The target is ferredoxin:thioredoxin reductase from Methanosarcinales.

Target sequence: MQFNNPLEEEFYEKSKKNAVQTGYRLNPDYDVVVIAVKGITNNKKEYGEWYCFCQKRTGDKEADKKIICPCAARNRDIEMRGSCRCGLYIK

Starting nanobody, numbered sequentially along the chain: QVQLAESGGGLVQAGGSLRLSCAASGRTSDLDVMGWFRQAPGKERDFVAGIYVEQDTPYYADSVKGRFTITRDNYKNTLYLQMDSLKPEDTAVYYCKGLKVFVGYLKFYRVWGQGTLVTVSS

Co-folded model of the target and the binder:
């Protein structure tokens, strides 16, 4: 899978590495990955950080650090439910 | 189950406008994400626009930003794509997609519509 946008490609490549390093996988569903990568990259462009698109930003940069992808809840959500909230990472 | 039905496609001159609709039926309160994809003849499926239901922030492919607008009517459970300033390269079958990211167990729930053809003539 490739993305034409350089920021999207950068994020996708980093996400692949993170999945391997943490013992998880990227979702094999093409559409889920595309939606997540584009949504999170849009947040980077609009708000300056790779915020998860599936969690609400408060506007406070310190409070919002916990929703920078991979978010603080990712590992717990994967272990409890099989995937993170955006669907990007699965067990 | 959720079912999606696209409508609103057709033939339009370059520079014109169309509004696509994606009607969702069934257990529609379960959808977390909705979006539009398109597939031109001989090409791979391409992302157009998406919206996360809890966030009111749409996002777009670079090729349609500023020309297309995605909106959602929660009461009717309908997703819209307003397409303005249409170009011949926008010609494609447009597909609506809905996803449920959390289902209370470890599995995604995703659906596609049948597609609606948009043809933009020069």
């Amino acid at each position: 899978m490739q993305f034409n946008n350089p920021l999207e490609e950068e994020f996708y490549e980093k996400s692949k590495k993170n999945a391997v390093q943490t013992g998880y996988r990227l979702n094999p569903d093409y559409d889920v990955v595309v939606i997540a990568v584009k949504g999170i990259t849009n947040n980077k462009k609009e708000y300056g950080e790779w915020y998860c698109f599936c969690q609400k930003r408060t506007g406070d940069k310190e409070a919002d650090k916990k929703i920078i992808c991979p978010c603080a809840a990712r590992n717990r959500d994967i272990e409890m439910r099989g995937s993170c909230r955006c669907g990007l990472y699965i067990k | 189950q959720v079912q999606l039905a696209e409508s609103g496609g057709g033939l339009v001159q370059a520079g014109g406008s169309l509004r696509l609709s994606c009607a969702a039926s069934g257990r529609t309160s379960d959808l977390d994400v909705m979006g539009w994809f398109r597939q031109a003849p001989g090409k791979e499926r391409d992302f157009v626009a998406g919206i996360y239901v809890e966030q009111d922030t749409p996002y777009y492919a670079d090729s349609v930003k500023g020309r297309f607008t995605i909106t959602r009517d929660n009461y009717k459970n309908t997703l819209y794509l307003q397409m303005d300033s249409l170009k011949p390269e926008d010609t494609a079958v447009y597909y609506c997609k809905g996803l449920k990211v959390f289902v209370g167990y470890l599995k995604f729930y995703r659906v596609w519509g049948q597609g609606t053809l948009v043809t933009v003539s020069s």

Every structure and binding outcome described here is a computational prediction, not a measurement.

## Design 1: L106F

Q: If the L106F variant were built, would it beat the starting nanobody at binding?

A: Probably not; they are predicted to be even. Leu106, in the binder's CDR3 loop, rests against target Gly82, whereas phenylalanine finds no lasting partner. That contact seems dispensable, but with nothing gained, leucine stays.

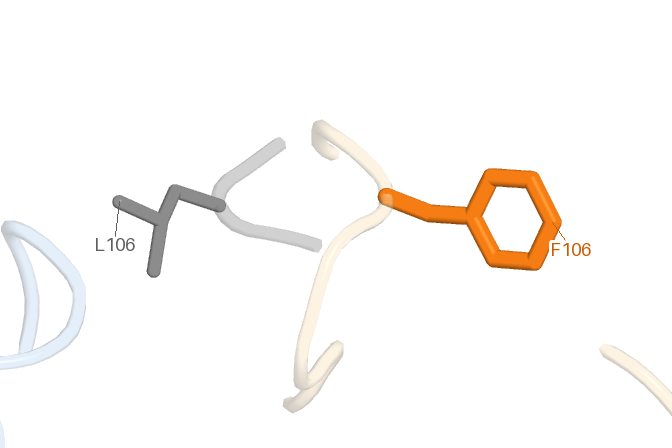
L106F, with the old binder laid onto the new pose: old side chain gray, new one orange, and no target residue (otherwise blue) close enough to draw. The close-ups each come from a single predicted structure, whose polar contacts are dashed; the description keeps to bonds found in a majority of the models.

## Design 2: Y59R

Q: Does Y59R retain, exceed or fall short of the starting design's binding?

A: It is predicted to fall short. Tyr59 in CDR2 lies against target helix residues Lys38, Gly39 and Asn42. With arginine, no reliable complex emerges. Replacing a ring with a positive charge beside that lysine may be the trouble.

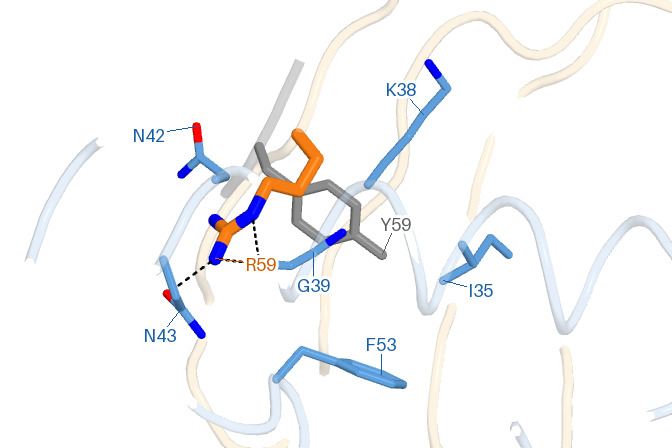
Y59R with target Ile35, Lys38, Gly39, Asn42 and Phe53.

## Design 3: F102L

Q: What does F102L do to target engagement?

A: Little change is predicted, and phenylalanine stays. Phe102 in CDR3 meets target Asp77, Arg81, Cys84 and Arg85, while leucine holds none of them steadily. The contacts do not explain why this loss is tolerated.

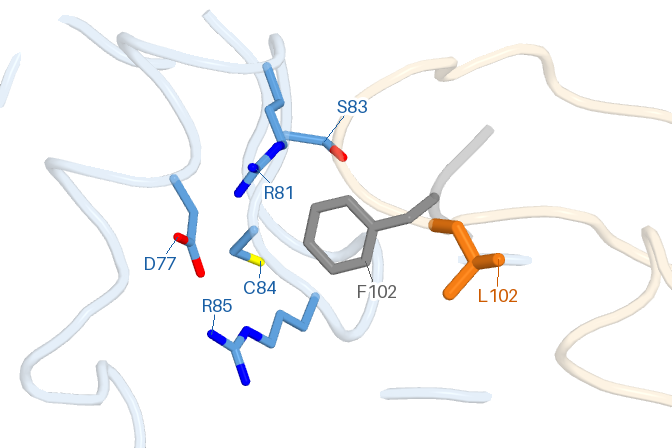
F102L with target Asp77, Arg81, Cys84 and Arg85.

## Design 4: Y59H

Q: What is the net effect of Y59H on binding?

A: A predicted gain, and the mutation is carried forward. Histidine keeps tyrosine's contacts, reaches target Phe53, and hydrogen-bonds to the target backbone at Ile35 and Gly39. A smaller ring with polar nitrogens seems to suit this helix.

Elsewhere, framework Phe37 gains contact with target Met1, and framework Phe47 with target Ile35. Binder Gln55 loses its hydrogen bond to the backbone of target Gln55.

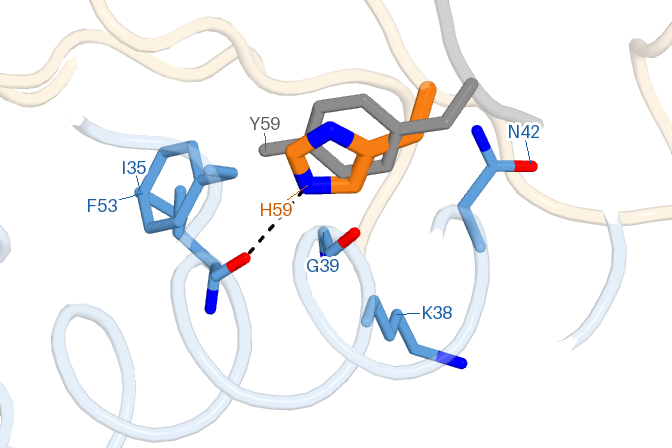
Y59H with target Ile35, Lys38, Gly39, Asn42 and Phe53.

## Design 5: Y52D

Q: How is Y52D expected to bind relative to the best design so far?

A: Binding is predicted to be greatly impaired. Tyr52 in CDR2 sits against target Phe53 and Cys54, and the aspartate variant has no convincing bound arrangement. A short, charged side chain probably cannot replace a ring on this nonpolar patch.

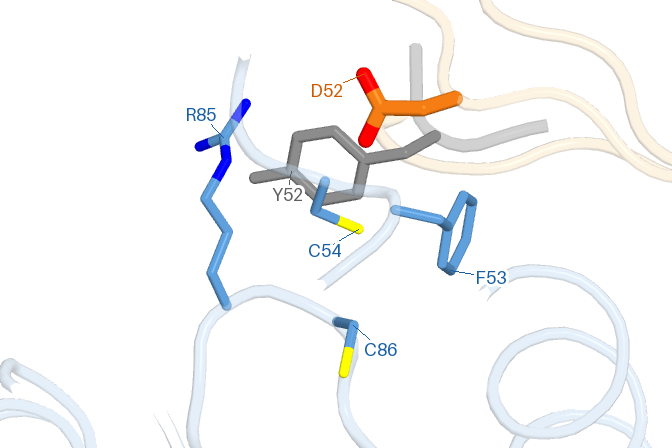
Y52D with target Phe53, Cys54, Arg85 and Cys86.

## Design 6: F102L

Q: With binder His59 in place, would F102L beat the best design so far?

A: Probably not; it is predicted to fall short. Here either side chain only grazes target Arg81. Binder Leu106 gains contact with target Lys91, while binder Phe37 loses target Met1. The local contacts offer no clear cause, but a mutation tolerated in one background can be costly in another.

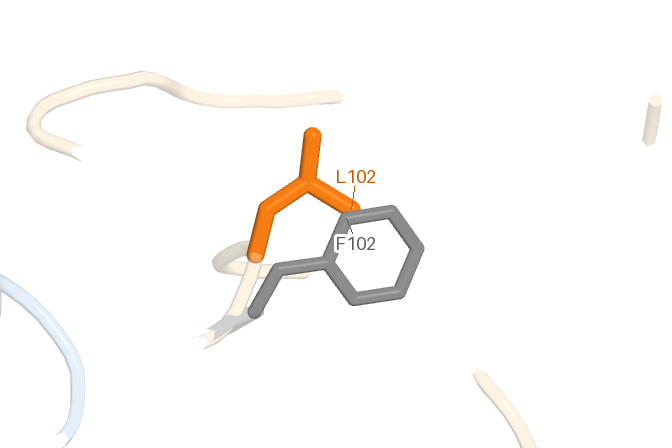
F102L, with no target residue close enough to draw.

## Design 7: G104Q

Q: Does G104Q match, exceed or fall short of the best design so far?

A: Its predicted binding falls short. Gly104 in CDR3 brushes target Met80 and Arg81, and glutamine brushes only Arg81. Binder Gln55, Val101 and Phe102 gain contacts with target Gln55, Cys86 and Asp77, respectively, but binder His59 loses its hydrogen bond to target Ile35. That loss, or the loss of glycine's flexibility, may outweigh the gains.

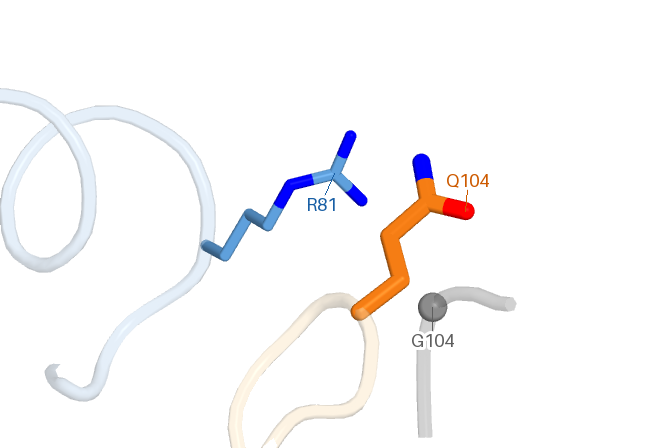
G104Q with target Arg81, the old binder laid onto the new pose.

## Design 8: V33H

Q: What consequence does V33H have for engagement?

A: Far weaker engagement is predicted. Val33 in CDR1 nestles among target Ile35, Phe53 and Cys86. With histidine the binder cannot be placed reliably, suggesting that the ring is too large or too polar for this hydrophobic spot.

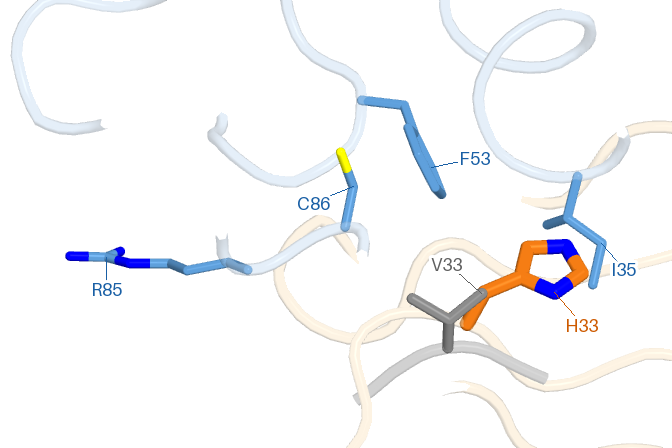
V33H laid onto the earlier design's pose, with target Ile35, Phe53, Arg85 and Cys86.

## Design 9: Q55R

Q: What is the net effect of introducing Q55R into the binder?

A: A predicted gain in binding, so arginine joins His59 in the best design so far. The CDR2 glutamine lies against target Gln55 and Lys56. Arginine gives up that packing and sits near target Arg85, where like charges should repel. These contacts do not account for the improvement.

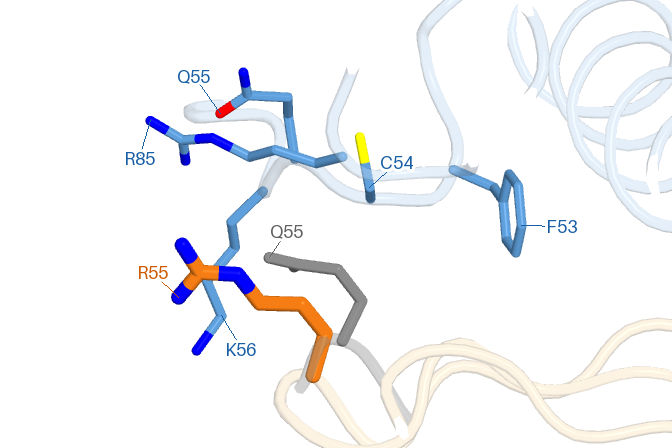
Binder Q55R with target Cys54, Gln55, Lys56 and Arg85.

## Design 10: T57Q

Q: What binding outcome should we expect from T57Q?

A: It is predicted to be comparable to the best design so far, and threonine stays. Thr57 in CDR2 hydrogen-bonds to the backbone of target Phe53. Glutamine also reaches the backbone of target Gln55, but ordering a longer side chain may offset that benefit.

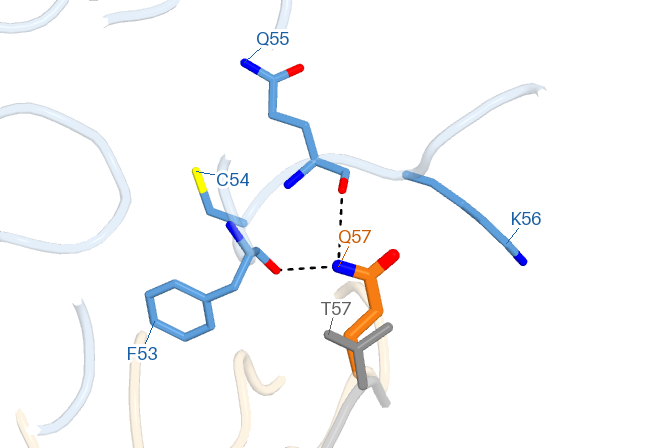
T57Q with target Phe53, Cys54, Gln55 and Lys56.

## Design 11: V103E

Q: Would a V103E variant outdo the best design so far?

A: Probably not; weaker binding is predicted. Val103 in CDR3 has no stable partner, and glutamate merely skims target Arg81 without forming a salt bridge. So little contact leaves the decline unexplained.

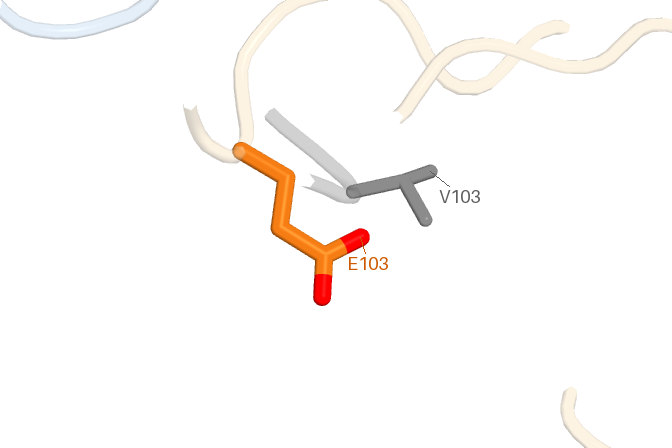
V103E, with no target residue near enough to show.

## Design 12: K97N

Q: Does K97N retain, exceed or fall short of the binding of the best design so far?

A: It is predicted to fall far short. Lys97 in CDR3 forms salt bridges with target Asp29 and Asp31 and leans on the latter. Asparagine leaves no dependable complex, probably because it lacks the charge and reach to engage this acidic patch.

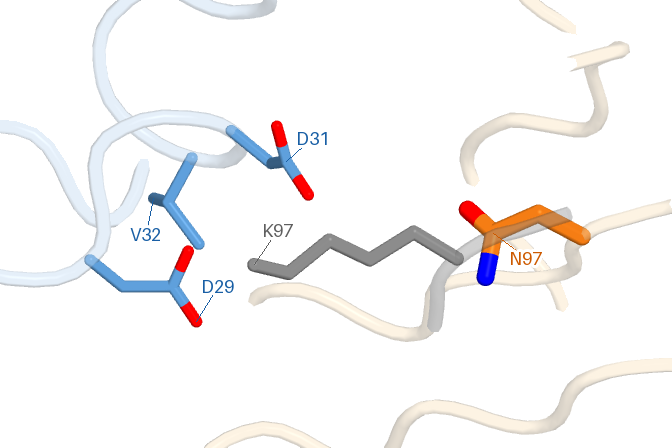
K97N with target Asp29, Asp31 and Val32.

## Design 13: G35S

Q: How does G35S affect engagement?

A: It is predicted to become much weaker. Gly35 in CDR1 lies just within reach of target Ile35, and the serine variant finds no well-defined placement. There may be no room here for even a small side chain.

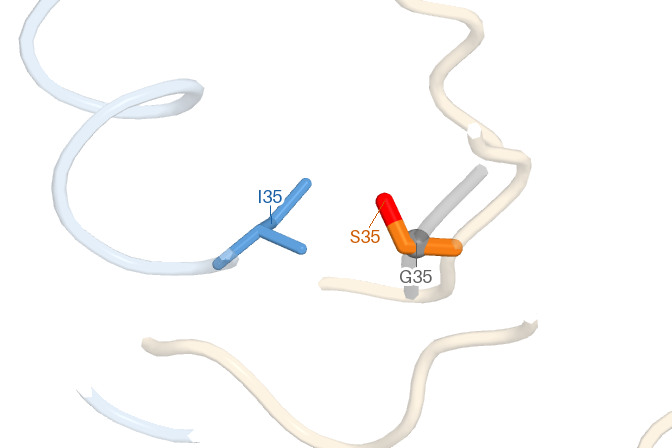
Binder G35S laid onto the earlier design's pose, with target Ile35.

## Design 14: V101N

Q: On balance, what does V101N do to binding?

A: It brings a predicted loss. Val101 in CDR3 lightly touches target Ser83, Cys84 and Arg85. Asparagine extends this to target Arg81, Cys86 and Gly87, but every contact is faint. Its amide may shed water without gaining hydrogen bonds in return.

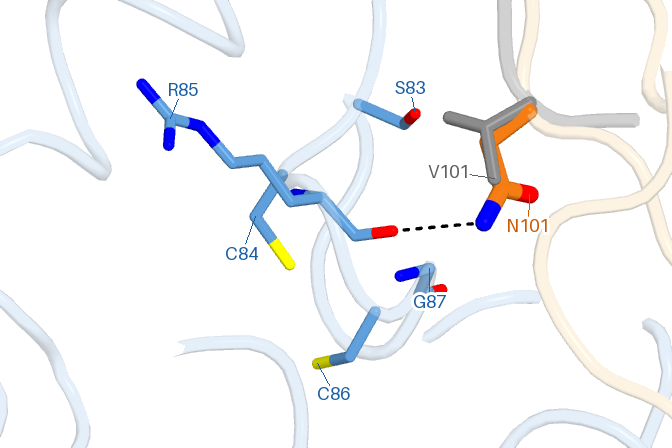
V101N with the target loop from Ser83 to Gly87.

## Design 15: R110S

Q: How should R110S compare with the best design so far?

A: Binding is predicted to be greatly improved, and serine is kept. Arg110 in CDR3 lies against target Asp29 in a salt bridge, which serine replaces with a hydrogen bond.

Binder Arg55 now hydrogen-bonds to the backbone of target Cys54, and binder Val101 and Phe102 settle against target Arg85 and Cys84, respectively. Binder Lys97 loses its salt bridge to target Asp31. The smaller residue may let the loops seat better, outweighing the lost charge pairs.

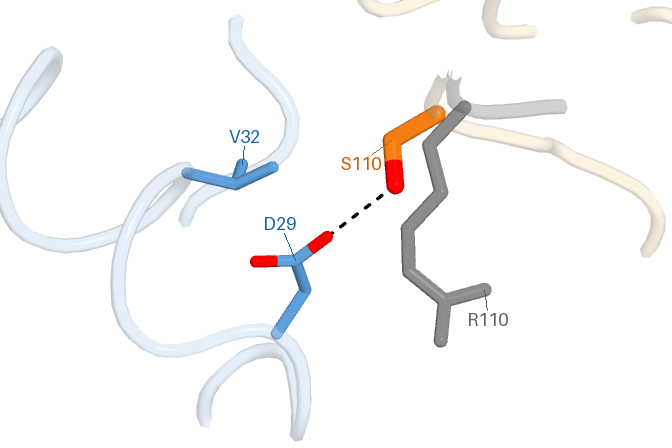
R110S with target Asp29 and Val32.

## Design 16: V101D

Q: If V101D were built, would it beat the best design so far?

A: Probably not; it is predicted to bind far worse. Binder Val101 rests on target Arg85, whereas aspartate turns to target Arg81 and forms a salt bridge. Binder Phe102 also loses target Cys84 and Arg85. Together with V101N, this suggests that nonpolar packing matters more here than polar pairing.

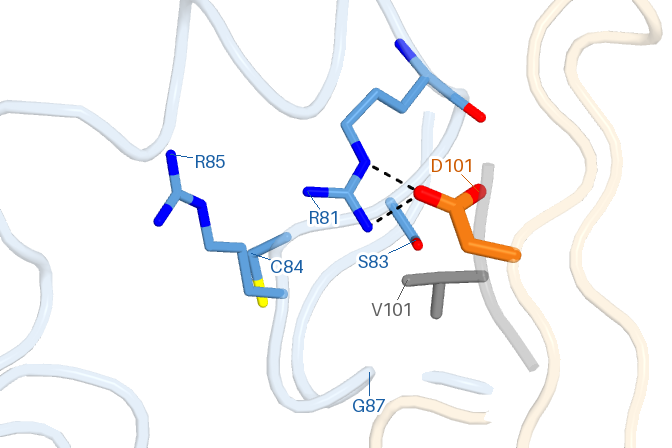
V101D with target Arg81, Ser83, Cys84 and Arg85.

## Design 17: T57Q

Q: With binder Ser110 present, does T57Q retain, raise or lower binding?

A: It is predicted to retain it. Binder Gln57 again keeps threonine's hydrogen bond to the target backbone at Phe53 and adds another at Gln55. With no evident benefit, threonine stays.

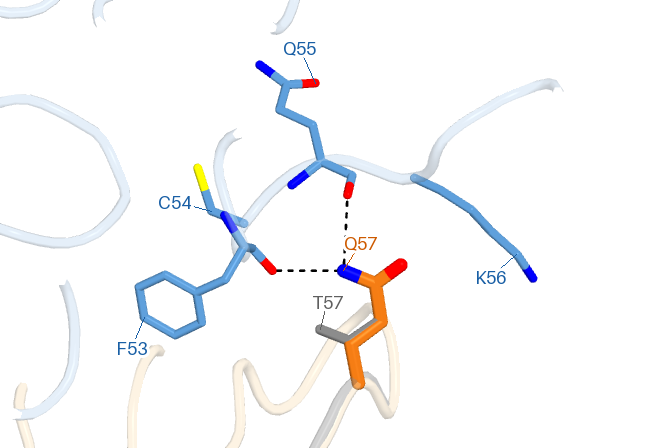
T57Q with target Phe53, Cys54, Gln55 and Lys56.

## What this target wants

The best design overall is Y59H+Q55R+R110S, predicted to bind far better than the start, with a confidently modelled interface.

Final sequence: QVQLAESGGGLVQAGGSLRLSCAASGRTSDLDVMGWFRQAPGKERDFVAGIYVERDTPHYADSVKGRFTITRDNYKNTLYLQMDSLKPEDTAVYYCKGLKVFVGYLKFYSVWGQGTLVTVSS

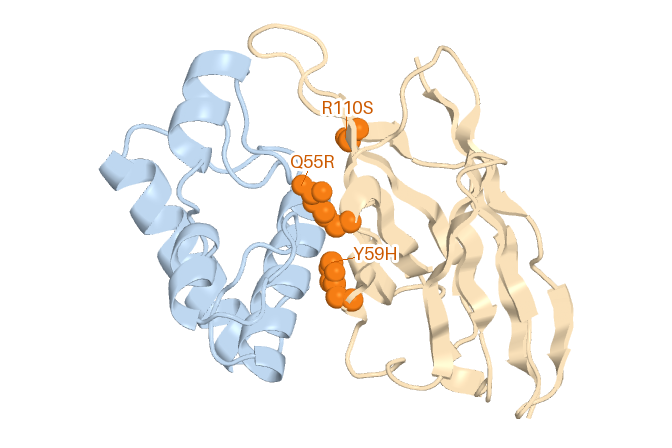
The final complex, target pale blue and binder pale orange, with the mutated side chains as orange spheres.

Around target Ile35 and Phe53, the predictions favor a close fit from the binder: small hydrophobic Val33, minimal Gly35, aromatic Tyr52, and His59 hydrogen-bonding to the helix backbone. Framework Phe37 and Phe47 cover the same helix. At target Asp29 and Asp31, they favor long, positive Lys97 alongside small, polar Ser110 on the binder.

Against the target loop around Arg85, nonpolar binder residues Val101 and Phe102 fare best. Arginine is preferred at binder position 55, for unclear reasons, while positions 57 and 106 tolerate the alternatives tried.

The predictions disfavor added bulk at binder positions 33, 35 and 104, acids at 52, 101 and 103, arginine at 59, and asparagine at 97 or 101. An extra hydrogen bond or salt bridge does not by itself promise better predicted binding, especially when it costs existing packing.